# Binding a bacterial HIT domain protein with a helical minibinder

This site on a bacterial HIT domain-containing protein mixes aromatic and aliphatic side chains with a glycine-containing loop and several polar or charged residues. A binder has to cover the greasy surface without stripping water from polar groups that it cannot pair with.

Target sequence: MDDDGLLRLWAPHRMVYIAGQSNAGQKQPEGCPFCLAPGLEEPETLVVARGEAVYALLNLYPYNPGHLLVCPYRHVADYTDLTEAETAEVAAFTRTAMRVVRSVSSPHGFNIGMNQGSIAGAGIAAHLHQHVVPRWGGDANFMPVIGQTKILPQLLAETRDLILKAWPAV

Starting binder, 75 residues: MSAKEILELLRNEFEKLKKEKEAGMSDDEINDEMAKLLKEILELLEEIEDEEEYDRVVKEFVKIFLKEFMELFGQ

All structures and binding outcomes here are computed predictions, and none comes from an assay.

The binder meets the target with helices 2 and 3. Each step makes one or more swaps in the working design, the best binder so far, and is judged against it. Target residues are always labelled as such, and all others belong to the binder.

## Step 1: D27→N + F69→Y

Where D27→N + F69→Y is made, predicted affinity is about the same. On helix 2, N27 hydrogen-bonds to the backbone of target G137, which D27 only rests against. On helix 3, Y69 covers target W136 and F142 as F69 does. Neither swap is kept.

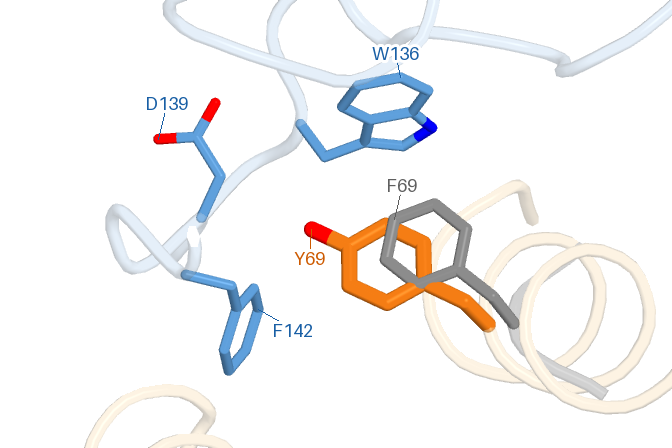
F69→Y beside target W136, D139 and F142, with the old side chain gray, the new one orange and target residues blue. Only one of the repeated predictions is pictured each time, with dashes for its possible hydrogen bonds; the discussion ignores those that don't recur across predictions.

## Step 2: F73→M

As for F73→M, near the end of helix 3, the binder is predicted to bind far more tightly. M73 keeps both the backbone hydrogen bond to target H108 and the contact with target W136, while M70 now reaches target L162. A flexible side chain may let the helix settle better, though the contacts change little for so large a gain. The swap is kept.

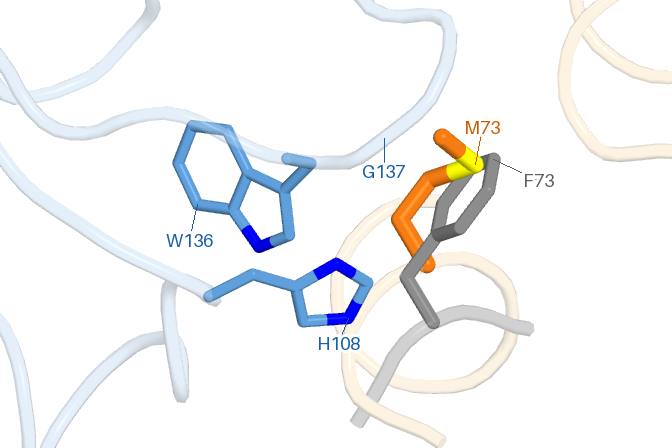
F73→M with target H108, W136 and G137.

## Step 3: F61→M + G74→L + Q75→E

Should F61→M + G74→L + Q75→E be adopted, the target is expected to be held far more weakly. Beforehand, F61 in helix 3 leans on target I151, and the terminal G74 and Q75 only graze the target. The variant cannot be placed with confidence, so its contacts are unknown and no single swap can be blamed. All are dropped.

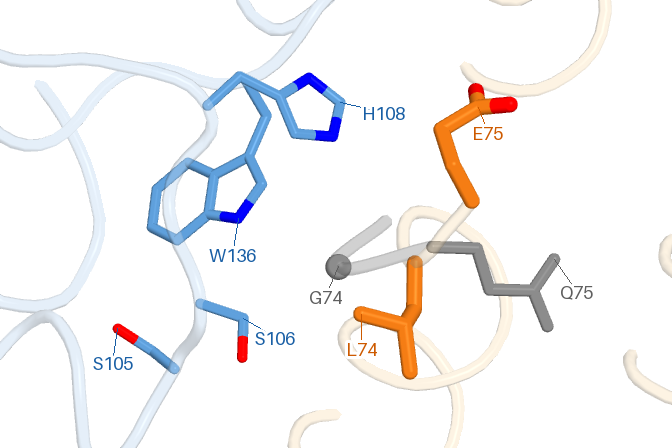
G74→L + Q75→E with target S105, S106, H108 and W136.

## Step 4: D27→N + N31→D + L42→I

Grafting D27→N + N31→D + L42→I onto helix 2 improves the working design's modelled grip. N31 hydrogen-bonds to the backbone of target G138, whereas D31 bonds to the backbone of target A140 and N141 and to the latter's side chain. N27 stays against target G137, and I42 adds target T149 to its neighbours. All three carry forward, their separate contributions unresolved by this step.

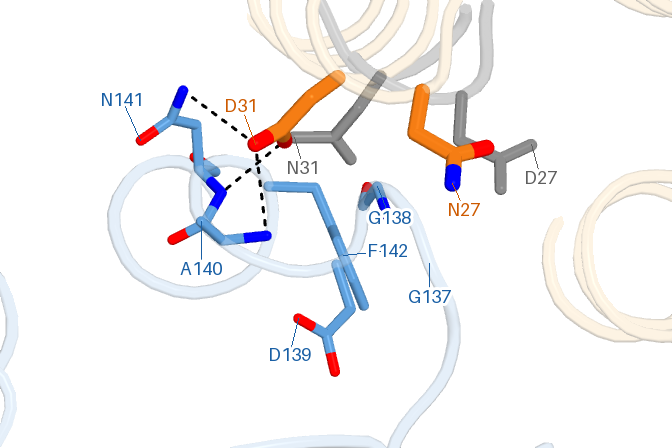
N31→D + D27→N along target G137 through F142.

## Step 5: V62→A

With V62→A, the computed association seems to hold. In the middle of helix 3, alanine keeps target Q154 but loses target L155 and E158. L66 and M70 pick up target L162, which may compensate. V62 stays.

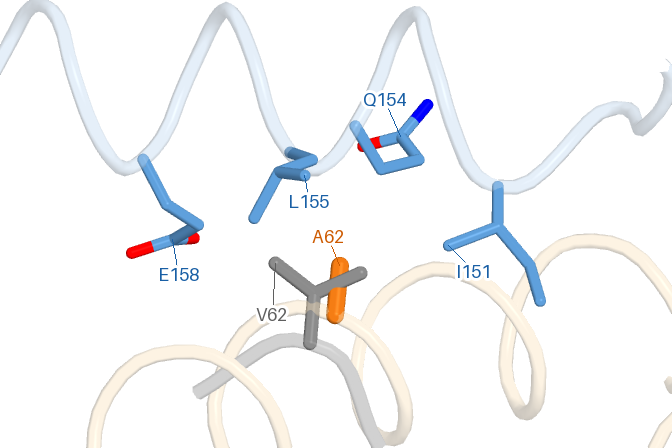
V62→A with target I151, Q154, L155 and E158.

## Step 6: M70→F

Where M70→F is made, predicted affinity climbs. At this helix 3 position, methionine touches target V104 and S105, and the ring adds target P65 and W136. L66 also gains target P65, although D32 loses a hydrogen bond to target N141. Aromatic rings pair well with proline and tryptophan, a plausible source of the gain. F70 is kept.

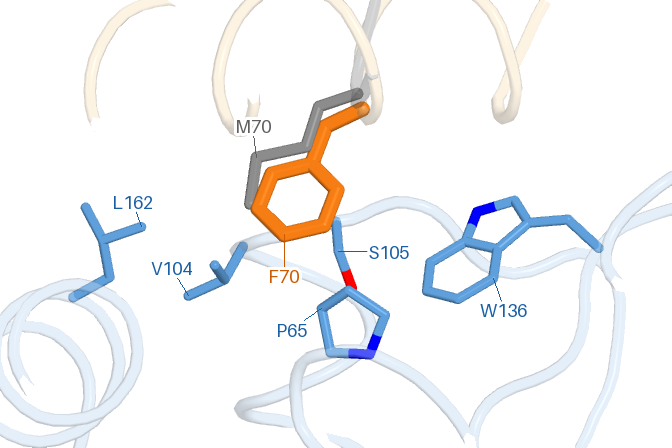
M70→F with target P65, V104, S105, W136 and L162.

## Step 7: D31→N

As for D31→N, the modelled binding is looser. Asparagine retains only target G138, giving up the hydrogen bonds to target A140 and N141, and M73 loses target G138 and D139. This reversal isolates one swap from step 4 and suggests that the loop favors a carboxylate, which accepts hydrogen bonds at both oxygens. D31 stays.

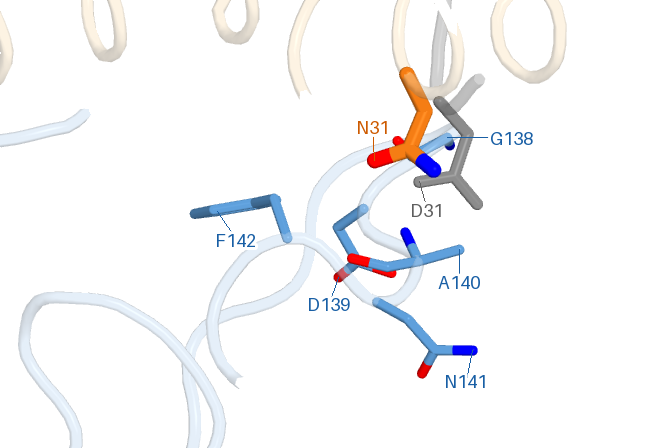
D31→N along target G138 through F142.

## Step 8: D31→R + M73→R

Should D31→R + M73→R be adopted, a far weaker hold is predicted. R31 loses the hydrogen bonds to target A140 and N141, while R73 gains bonds to the backbone of target G137 and G138 but leaves target D139. Replacing an acceptor with a bulky donor at position 31 probably hurts, though R73 may contribute. Both are dropped.

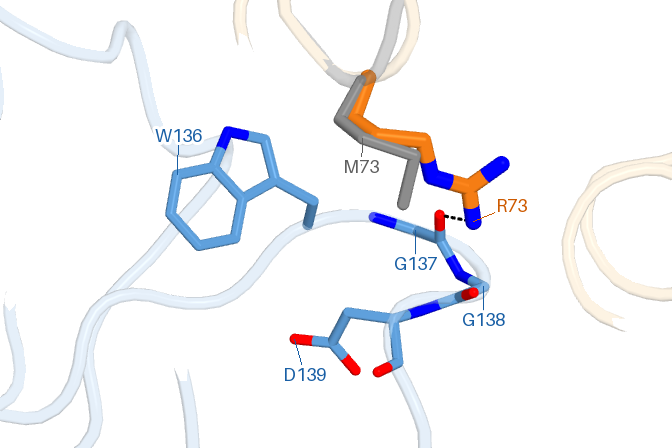
M73→R with target W136, G137, G138 and D139.

## Step 9: L38→V

Grafting L38→V onto helix 2 leaves the predicted grip essentially unchanged. The shorter side chain loses target F142 but still meets target V145 and I146, apparently enough hydrophobic cover. L38 stays.

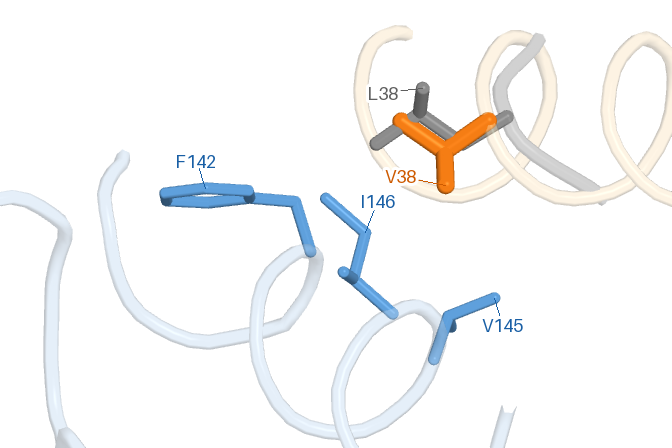
L38→V with target F142, V145 and I146.

## Step 10: F70→L

With F70→L, the computed association seems to deteriorate. Leucine keeps target S105 but loses target P65, V104 and W136, and the return of D32's bond to target N141 does not make up for it. As in step 6, the ring's breadth appears to matter. F70 stays.

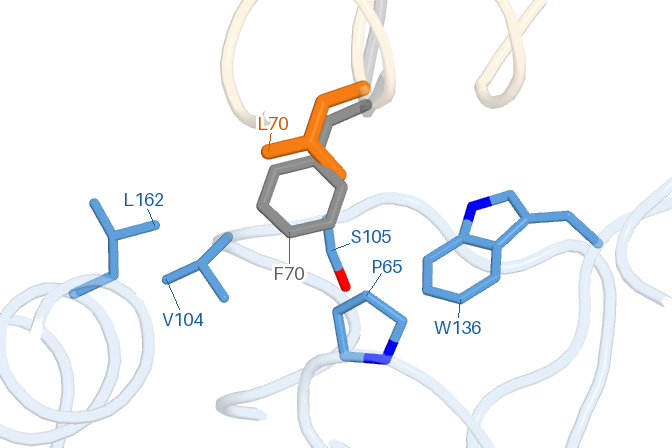
F70→L with target P65, V104, S105, W136 and L162.

## Step 11: F65→L + G74→S

Where F65→L + G74→S is made in helix 3, predicted affinity rises. L65 keeps target F142 but gives up target I146 and L155, and S74, like glycine, only brushes the surface. Helix 2 also sheds contacts, so the contacts do not explain the gain. Both swaps carry forward, and neither can be credited alone.

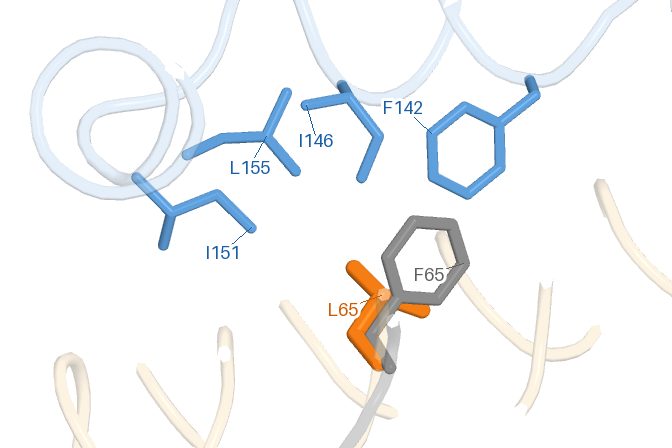
F65→L with target F142, I146, I151 and L155.

## Step 12: I42→N + E46→D

As for I42→N + E46→D in helix 2, modelled binding is much like the working design's. N42 still lies against target T149 and I151, and D46 forms a salt bridge with target K150, which E46 hardly reaches. The bridge may add little, or may offset a cost at position 42. Neither is kept.

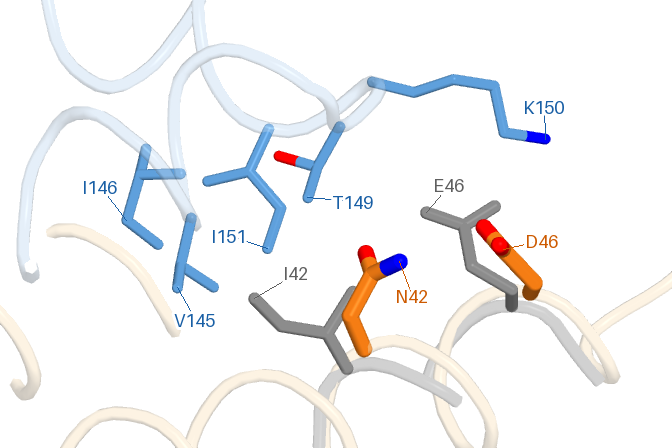
I42→N + E46→D with target V145, I146, T149, K150 and I151.

## Step 13: E46→M

Should E46→M be adopted, the target is expected to be held about equally tightly. Methionine settles against target K150, turning a glancing contact into a fuller one that appears to be worth little. E46 stays.

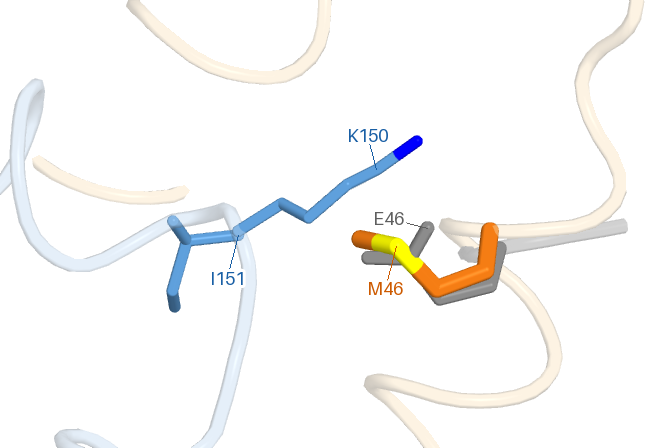
E46→M with target K150 and I151.

## Step 14: L38→E

Grafting L38→E onto the working design loosens its predicted grip. L38 now touches only target F142, and glutamate adds target V145 and I146. These nonpolar neighbours cannot replace the water around a carboxylate, which likely outweighs the wider contact. L38 stays.

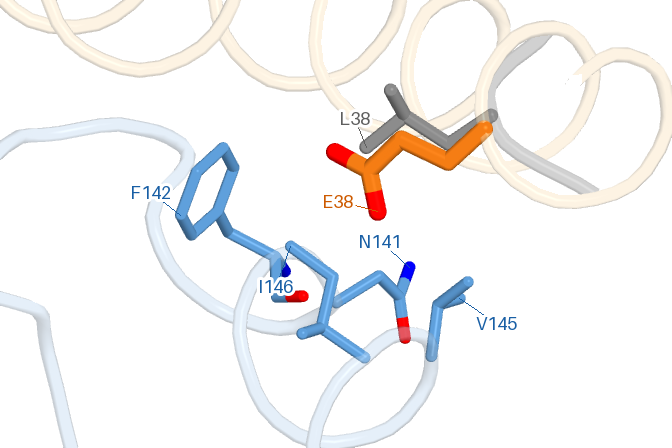
L38→E with target N141, F142, V145 and I146.

## Step 15: K63→L + L66→I + F69→D

With K63→L + L66→I + F69→D in helix 3, the computed association seems to deteriorate sharply. F69 covers target P65, W136 and F142, whereas D69 finds no lasting partner. L63 draws back from target E158, I66 trades target P65 for target L162, and D31's bonding to target N141 is disrupted. Losing the ring is a likely cause but is not isolated. All are dropped.

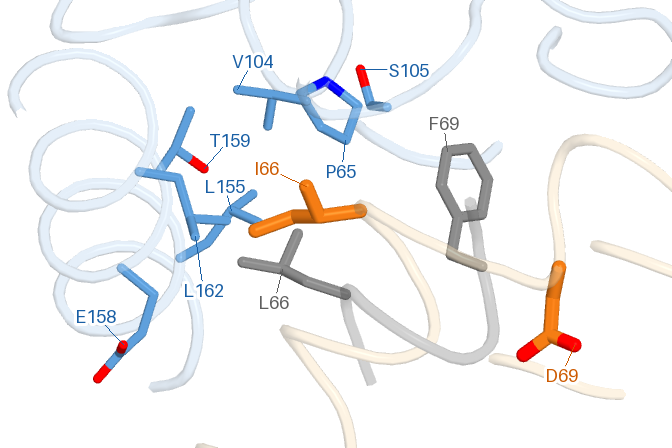
L66→I + F69→D with target P65, V104, S105, L155, E158, T159 and L162.

## Step 16: V62→A + L65→F

As for V62→A + L65→F, modelled binding is far looser. A62 loses target I151, L155 and E158, while F65 regains target I146 and L155. The same pair, A62 with F65, is tolerated in step 5, before F70 and S74 arrive. The loss may therefore reflect the changed surroundings, the removal of L65, or both. Neither swap is kept.

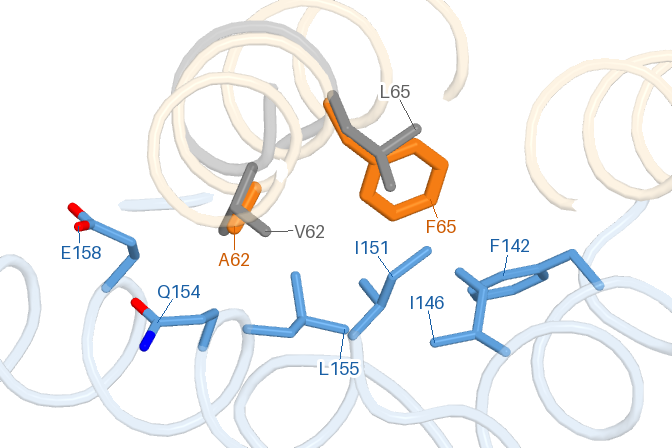
V62→A + L65→F with target F142, I146, I151, Q154, L155 and E158.

## Step 17: I41→V + K63→R

Should I41→V + K63→R be adopted, the predicted hold is about equally tight. Position 41 in helix 2 makes no consistent target contact with either residue. R63 forms a salt bridge with target E158, which K63 merely touches, but competition from water may limit its value. Neither is kept.

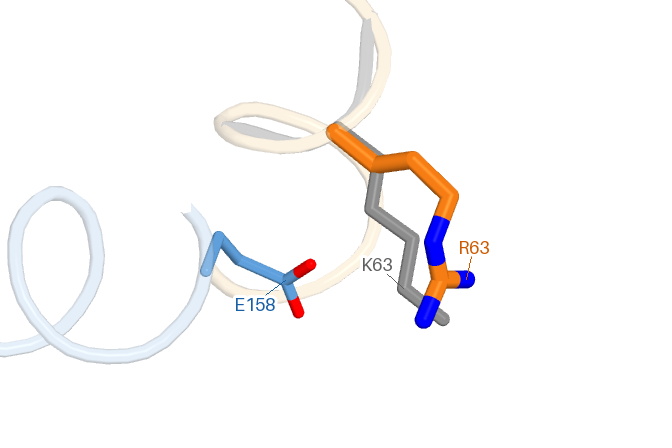
K63→R with target E158.

## The resulting design

The best design overall comes from step 11 and carries D27→N + N31→D + L42→I + F65→L + M70→F + F73→M + G74→S. It is predicted to bind far better than the starting binder, with a confidently modelled interface.

Final sequence: MSAKEILELLRNEFEKLKKEKEAGMSNDEIDDEMAKLLKEIIELLEEIEDEEEYDRVVKEFVKILLKEFFELMSQ

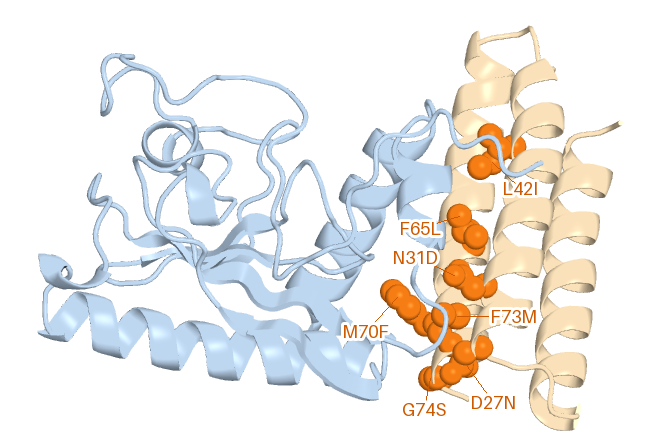
The final complex, with the target pale blue, the binder pale orange and side chains that differ from the start as orange spheres.

## What this target wants

The predictions favor a hydrophobic face with one well-placed carboxylate: aspartate at position 31, accepting hydrogen bonds around target N141. Near target W136, they favor phenylalanine at 70 and flexible methionine at 73, so a ring's value depends on where it sits. An aromatic at 69 and the L65 and S74 pairing also look favorable, though only on the evidence of combined swaps. M34 and a nonpolar residue at 38 cover target F142, while I42, V58, F61 and V62 surround target I151, and L66 meets target L155.

The predictions argue against glutamate at 38, asparagine at 31 and leucine at 70. Less directly, they disfavor aspartate at 69, arginines at both 31 and 73, and shrinking 62 while enlarging 65. Designs that add salt bridges to target K150 or E158 show no predicted gain.